Q: What does an antibody face on the bacterial ribosomal RNA large subunit methyltransferase H?

A: A site that mixes nonpolar side chains with many charged ones, spread over helices, strands and loops. A binder has to cover the former without stranding the latter away from water.

Q: The target sequence is: MKIRLISIGRTEDDYIRIGAEHFIRQLRVYNPLEEIRIKGVKAGVREDVSKSLDLEGEKILKRLNPRDRVILLDRLGKGMTSEAFACFLDEALKAPVRSVSFVIGSAEGVSGSIRKRSDGILSLSKMTLTHELTRLLLLEQIYRGFTILRGKRYHR

The starting Fv, with heavy chain (HC) and light chain (LC) each numbered sequentially, is: VH: QVQLVQSGAEVKKPGASVKVSCKASGYSFTGFVYHWVRQAPGQGLEWMGETLAGYGVVTYNEKFKGKATMTRDTSTSTAYMELSSLRSEDTAVYYCTIRRILSPQYDYWGQGTLVTVSS VL: DIVMTQTPLSLSVTPGQPASISCRSSQSLLYLFPFNGREWYLQKPGQSPKLLIYKADDRYSGVPDRFSGSGSGTGFTLKISRVEAEDVGVYYCFQNFDNLLTFGGGTKLEIK

Co-folded model of the target and the binder:
Amino acid sequence: MKIRLISIGRTEDDYIRIGAEHFIRQLRVYNPLEEIRIKGVKAGVREDVSKSLDLEGEKILKRLNPRDRVILLDRLGKGMTSEAFACFLDEALKAPVRSVSFVIGSAEGVSGSIRKRSDGILSLSKMTLTHELTRLLLLEQIYRGFTILRGKRYHR
Amino acid sequence: QVQLVQSGAEVKKPGASVKVSCKASGYSFTGFVYHWVRQAPGQGLEWMGETLAGYGVVTYNEKFKGKATMTRDTSTSTAYMELSSLRSEDTAVYYCTIRRILSPQYDYWGQGTLVTVSS
Amino acid sequence: DIVMTQTPLSLSVTPGQPASISCRSSQSLLYLFPFNGREWYLQKPGQSPKLLIYKADDRYSGVPDRFSGSGSGTGFTLKISRVEAEDVGVYYCFQNFDNLLTFGGGTKLEIK
Repeated sequence: MKIRLISIGRTEDDYIRIGAEHFIRQLRVYNPLEEIRIKGVKAGVREDVSKSLDLEGEKILKRLNPRDRVILLDRLGKGMTSEAFACFLDEALKAPVRSVSFVIGSAEGVSGSIRKRSDGILSLSKMTLTHELTRLLLLEQIYRGFTILRGKRYHR
Repeated sequence: QVQLVQSGAEVKKPGASVKVSCKASGYSFTGFVYHWVRQAPGQGLEWMGETLAGYGVVTYNEKFKGKATMTRDTSTSTAYMELSSLRSEDTAVYYCTIRRILSPQYDYWGQGTLVTVSS
Repeated sequence: DIVMTQTPLSLSVTPGQPASISCRSSQSLLYLFPFNGREWYLQKPGQSPKLLIYKADDRYSGVPDRFSGSGSGTGFTLKISRVEAEDVGVYYCFQNFDNLLTFGGGTKLEIK
């Protein structure tokens, strides 16, 4: 089973880059993660943000297979404990899906087509987080999920 | 395929308790969320609460807090729902159903368990 | 609490004719995700409920294409383009937002 993280934009801050690389590397021991960074579509001065989101959505959809399990990150999604998230990962390992794809949009969010395509919506916090901090936190939580499944002491 | 088999019908007197079971067959019991749904005679469906099979975390519909207790046993792949202090208005068919964590639909339903509360 | 109001309460339909069932929530469903968490179930007499439509307009495996769904704002609709005898039963809408899970009151479909 393949785990993928599709995110809009690029990383500007060293602490995000270093942290994300750390968890991606650590995940290689459990289940490698493919990260797909998609360049954001810049809205012009007089252009509607929804058009930029639609173009980004088309790029995201091209990276998805009809059999993929798509999980959208949104603060208004379903919150859960680290143990519940580990159960999700464990089930995904045993399911007939091709991959689990996590999607993080731009600061403006995602298009309606991505919202419709998503199979689940996950909230890491009810607080507002930057999409880059959401990316780092998600990577840490995926790693934590695997440590729970393997009985490692990282999760206390 | 996942299958859900519930315990048989029960007849109880007011004030008693009843424990309905829902046994899953198949793999990945811990990757499911068990939901309980009530249907009183001639009435619609009513969501009662959910249990995360893997760690036993329960979320109740506020209406059923203190009335229902939801548990599970991972060694037997069985979810349970217990009703206490039964009253005649608790007469209903009780369904279990499952949803995979972060999934868009209930794919599998138990056959239902009729609980009759009569004096 | 979200209240799901389902109309009509009952429907008597000549075979081959269309039917339409509406479900309206007390809160805007567009806010959370206009497609996710919007489902339709059919409960045939003496049976457990069975999924027909999920994510507002996606048919579940094995469901005939005469069933279709749509949704917007605070409402979503189930349509049957040509009612058949096997469609008899009670239809329930359902929403699953965050931790707010609610069925509609049901619509009984009968054949004239």

How are its mutations judged?

A: Each candidate is compared with the reference, the best design so far. All structures and outcomes are computed, from predicted complexes assessed at the interface, and none is measured.

Q: What does HC I101L do?

A: In CDR-H3, I101 rests on target M80, C87 and F88, and its backbone hydrogen-bonds to R69. The candidate is expected to be a stronger binder and becomes the reference. Leucine keeps that bond and sits against A84 and F88, while LC N99 gains a hydrogen bond to target K78. Moving the side-chain branch outward probably suits this nonpolar surface.

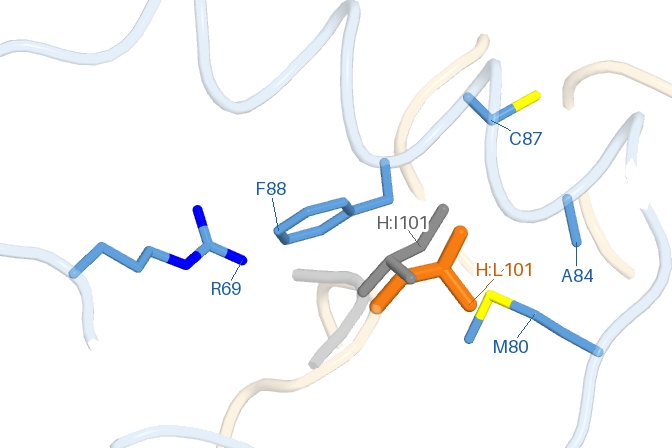
HC I101L beside target R69, M80, A84, C87 and F88, with the old side chain gray, the new one orange and the target blue. Each close-up shows one of several predicted models, with close polar atoms joined by dashes; the text follows the consensus of the predictions, so the two can differ.

Q: And HC L52R + LC L29D?

A: HC L52, in CDR-H2, covers target A84 and C87; LC L29 has no lasting target contact. A much weaker binder is expected, so both are dropped. The complex cannot be modelled reliably. Arginine may be a poor match for that small nonpolar patch, but the aspartate could also contribute.

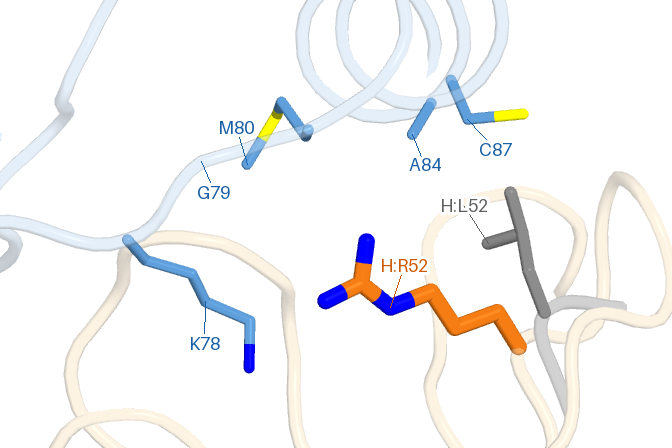
HC L52R near target M80, A84 and C87.

Q: What about HC R100G + LC F33S?

A: HC R100 lies against target E91, and LC F33, in CDR-L1, spans target D74, L76, R115 and I121. This candidate is expected to bind far more weakly and is set aside. Glycine only grazes E91, serine only grazes I121, and HC L101 loses its bond to target R69. Removing two large side chains probably leaves too little contact.

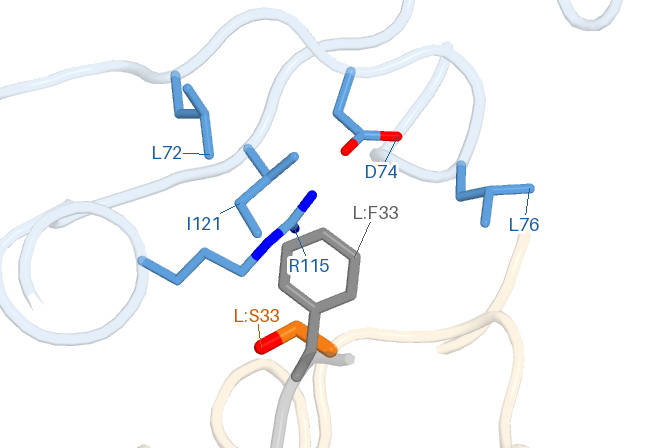
LC F33S with target D74, L76, R115 and I121.

Q: How does HC L102T fare?

A: L102 sits among target I71, M80, F88 and L122. The expectation is a much weaker binder, and leucine stays. No dependable pose emerges. Threonine is shorter and partly polar, so it probably cannot fill this hydrophobic pocket.

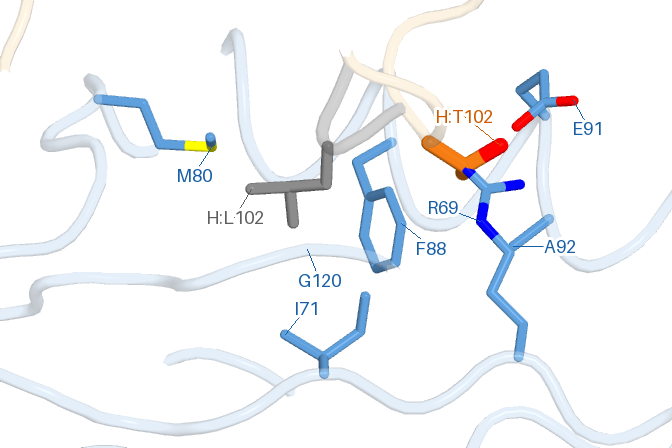
HC L102T, laid onto the reference pose, with target I71, M80 and F88.

Q: What happens with LC N36F + D58W?

A: N36 touches target I121, and D58, in CDR-L2, forms a salt bridge with target K116. The candidate is expected to be a weaker binder and is not kept. Phenylalanine spreads across target D119, G120 and I121, but tryptophan hardly reaches K116. Losing the charge pair may outweigh the added surface, though neither mutation appears alone.

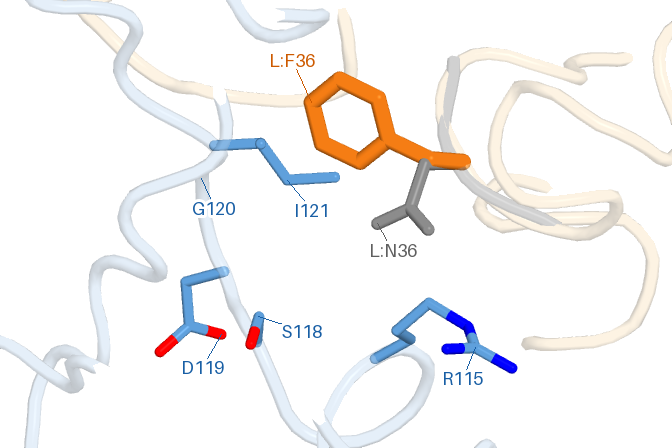
LC N36F beside target D119, G120 and I121.

Q: And HC R100S + L102Y?

A: R100 leans on target E91, and L102 fills the pocket around target I71 and F88. Binding is expected to be far weaker, so the reference stands. The pose is too uncertain to read. Tyrosine may be too bulky and polar for the pocket, and serine gives up a charge complementary to E91.

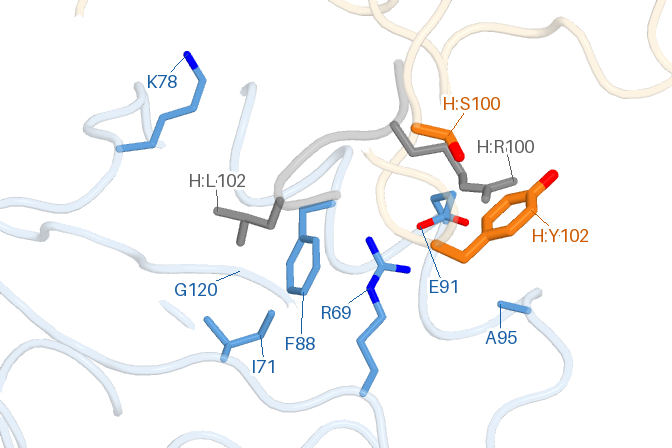
HC L102Y and R100S, laid onto the reference pose, with target I71, F88 and E91.

Q: What of HC Y55A + LC N36I?

A: HC Y55 lies on target E83 and C87; LC N36 meets target I121. A stronger binder is expected, and both are carried forward. Alanine only brushes the helix, while isoleucine contacts target D119 and I121. HC S103 replaces HC L101 in bonding to target R69, and LC K55 gains a hydrogen bond to the target R117 backbone, despite their like charges. Isoleucine may seat the light chain better, but the credit belongs to the pair.

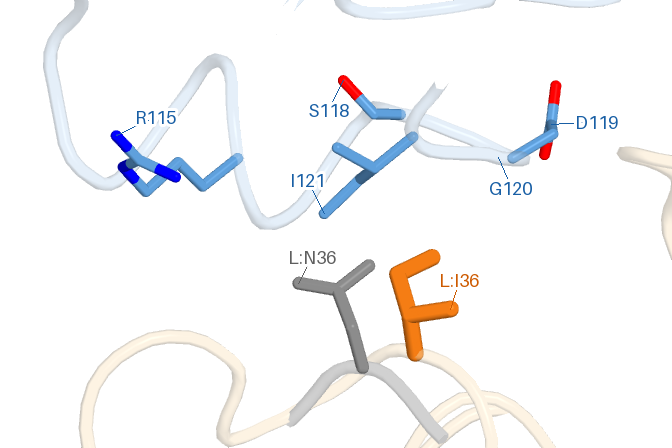
LC N36I beside target D119, G120 and I121.

Q: What does HC P104D + LC F97L do?

A: HC P104 rests on target D119, and LC F97, in CDR-L3, skims target L76. The candidate is expected to be a much weaker binder and is discarded. Leucine still skims L76, but aspartate holds no contact. HC R100 and S103 lose their hold on target E91 and R69, although the HC L101 bond and LC D58 salt bridge return. Repulsion from D119, or loss of proline's rigidity, may shift CDR-H3.

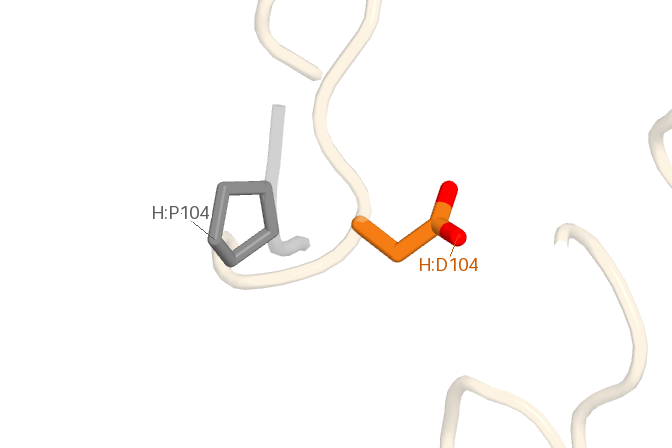
HC P104D, with the old binder laid onto the new pose and no target residue near enough to draw.

Q: And LC F35Y + N96S?

A: F35 lies along target K116; N96 has no stable target contact. This one is expected to be a stronger binder and takes over as the reference. Tyrosine touches both target R115 and K116, while serine stays clear. HC L101 regains target C87 and takes the R69 bond back from HC S103. A ring with a polar tip plausibly suits these long basic side chains, though serine may help indirectly.

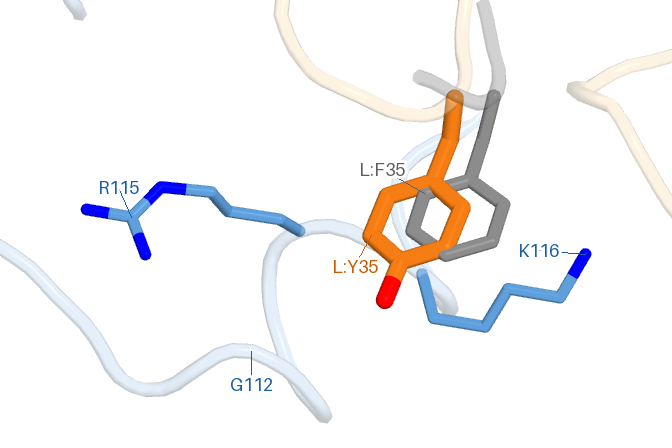
LC F35Y with target G112, R115 and K116.

Q: What about HC Q105P?

A: Q105, in CDR-H3, makes no persistent target contact. The expected result is a stronger binder, so proline joins the reference. It makes no lasting contact either, but HC L102 adds target G120 and HC A55 settles on target E83. The R69 bond passes to HC S103 again, and HC L101 leaves target C87. Proline may stiffen the loop in a favorable shape.

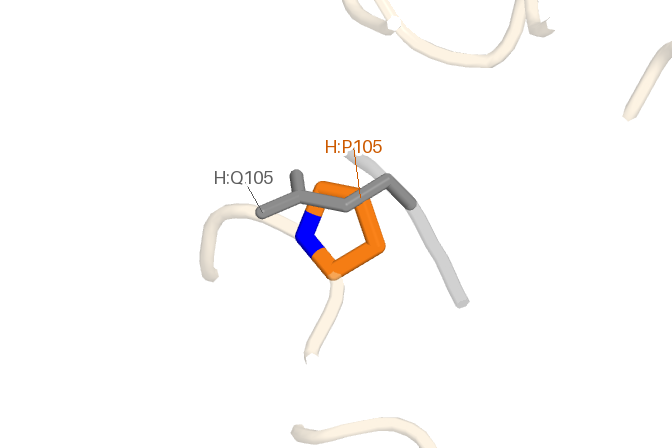
HC Q105P, with no target residue near enough to draw.

Q: How does HC V57E + LC L32I fare?

A: HC V57 has no regular target contact, and LC L32 just reaches target L76 and R115. A far weaker binder is expected, and neither is kept. No trustworthy pose results, and such marginal contacts do not explain the loss.

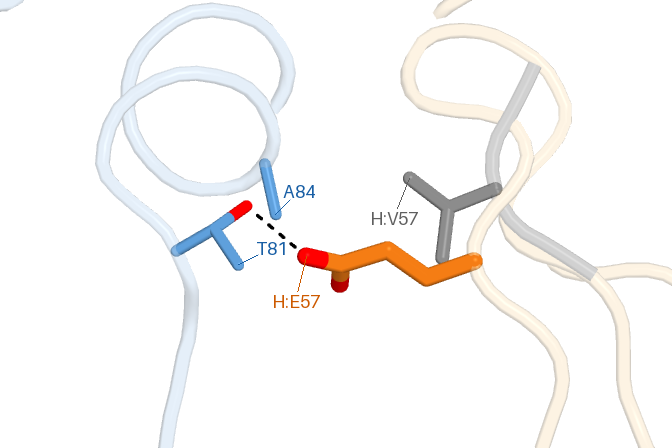
HC V57E near target T81 and A84.

Q: And LC F33P?

A: F33 now covers target D74, L76 and I121. The candidate is expected to bind much more weakly, so phenylalanine stays. Proline keeps no firm contact. LC Y31 picks up target L76, but HC Y27 loses target E91 and A95. That distant change suggests the ring helps position the whole Fv.

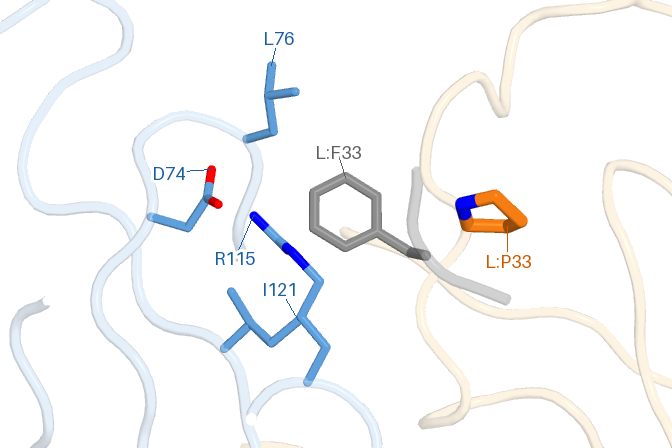
LC F33P with target D74, L76, R115 and I121.

Q: What happens with LC Y35K + F97T?

A: Y35 lies on target R115 and K116, and F97 grazes target L76. The expectation is a far weaker binder, leaving the reference unchanged. Neither new residue holds the target, and HC Y27 and A55 also lose contacts. Lysine is probably repelled by the basic patch, though shrinking F97 may matter too.

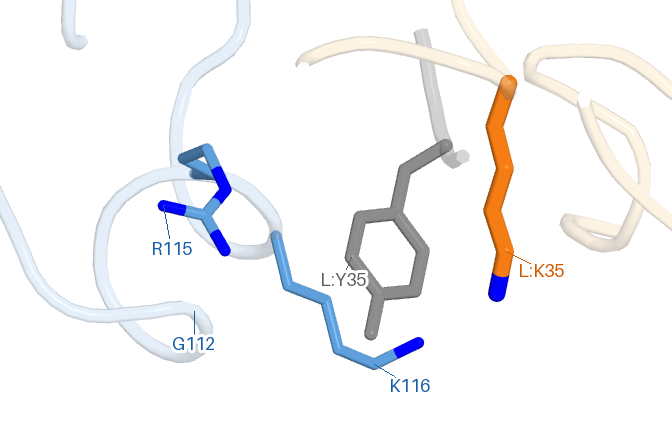
LC Y35K with target G112, R115 and K116.

Q: What about HC V57E + LC F33P?

A: HC V57 makes no consistent contact; LC F33 covers target D74, L76 and I121. The candidate is expected to be a weaker binder and is not adopted. Glutamate hydrogen-bonds to target T81, though close to the like-charged E83. Proline scarcely meets target R115, and HC Y27 again loses its contacts. The setback is smaller than with F33P alone, so glutamate may partly compensate, which casts suspicion on LC L32I in the earlier pairing.

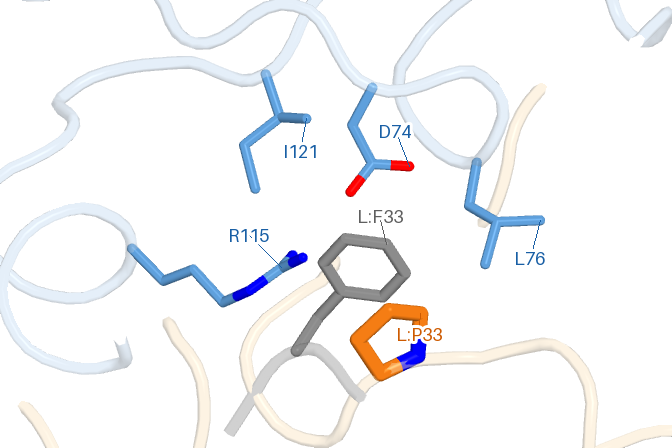
LC F33P with target D74, L76, R115 and I121.

Q: Which design is best overall?

A: The one carrying HC Y55A + I101L + Q105P and LC F35Y + N36I + N96S. It has a confidently modelled interface and is expected to be a much stronger binder than the start.

Its sequence is: VH: QVQLVQSGAEVKKPGASVKVSCKASGYSFTGFVYHWVRQAPGQGLEWMGETLAGAGVVTYNEKFKGKATMTRDTSTSTAYMELSSLRSEDTAVYYCTIRRLLSPPYDYWGQGTLVTVSS VL: DIVMTQTPLSLSVTPGQPASISCRSSQSLLYLFPYIGREWYLQKPGQSPKLLIYKADDRYSGVPDRFSGSGSGTGFTLKISRVEAEDVGVYYCFQSFDNLLTFGGGTKLEIK

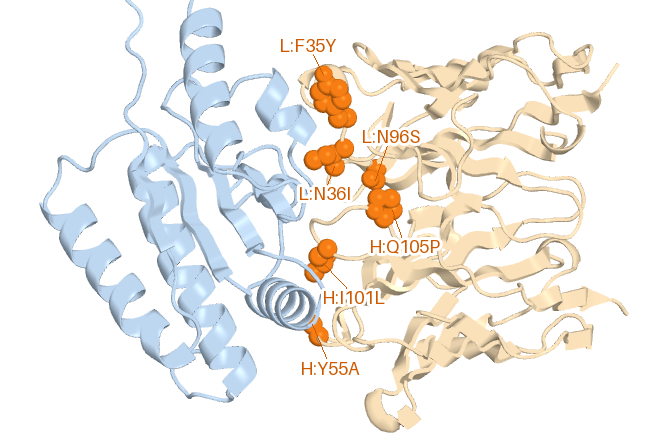
The whole final complex, with the target pale blue, the binder pale orange and the mutated side chains as orange spheres.

Q: What does this target want from a binder?

A: The predictions favor a nonpolar center: leucine at HC 102 in the I71, M80, F88 and L122 pocket, leucine at HC 101 on F88, and HC L52 over A84 and C87. Prolines at HC 104 and 105 probably brace CDR-H3. In CDR-L1, they favor phenylalanine at LC 33 on target L76 and I121, tyrosine at LC 35 along R115 and K116, and isoleucine at LC 36 beside I121.

Around the rim, polar partners match the target: HC R100 and Y27 meet E91, HC S103 meets R69, LC K55 meets D119 and LC D57 meets K116. The predictions disfavor threonine in the pocket and loss of the LC F33 ring. Less certainly, since these changes come paired with others, they argue against shortening HC R100, putting a charge at HC 52, or placing like charges opposite target D119 or K116.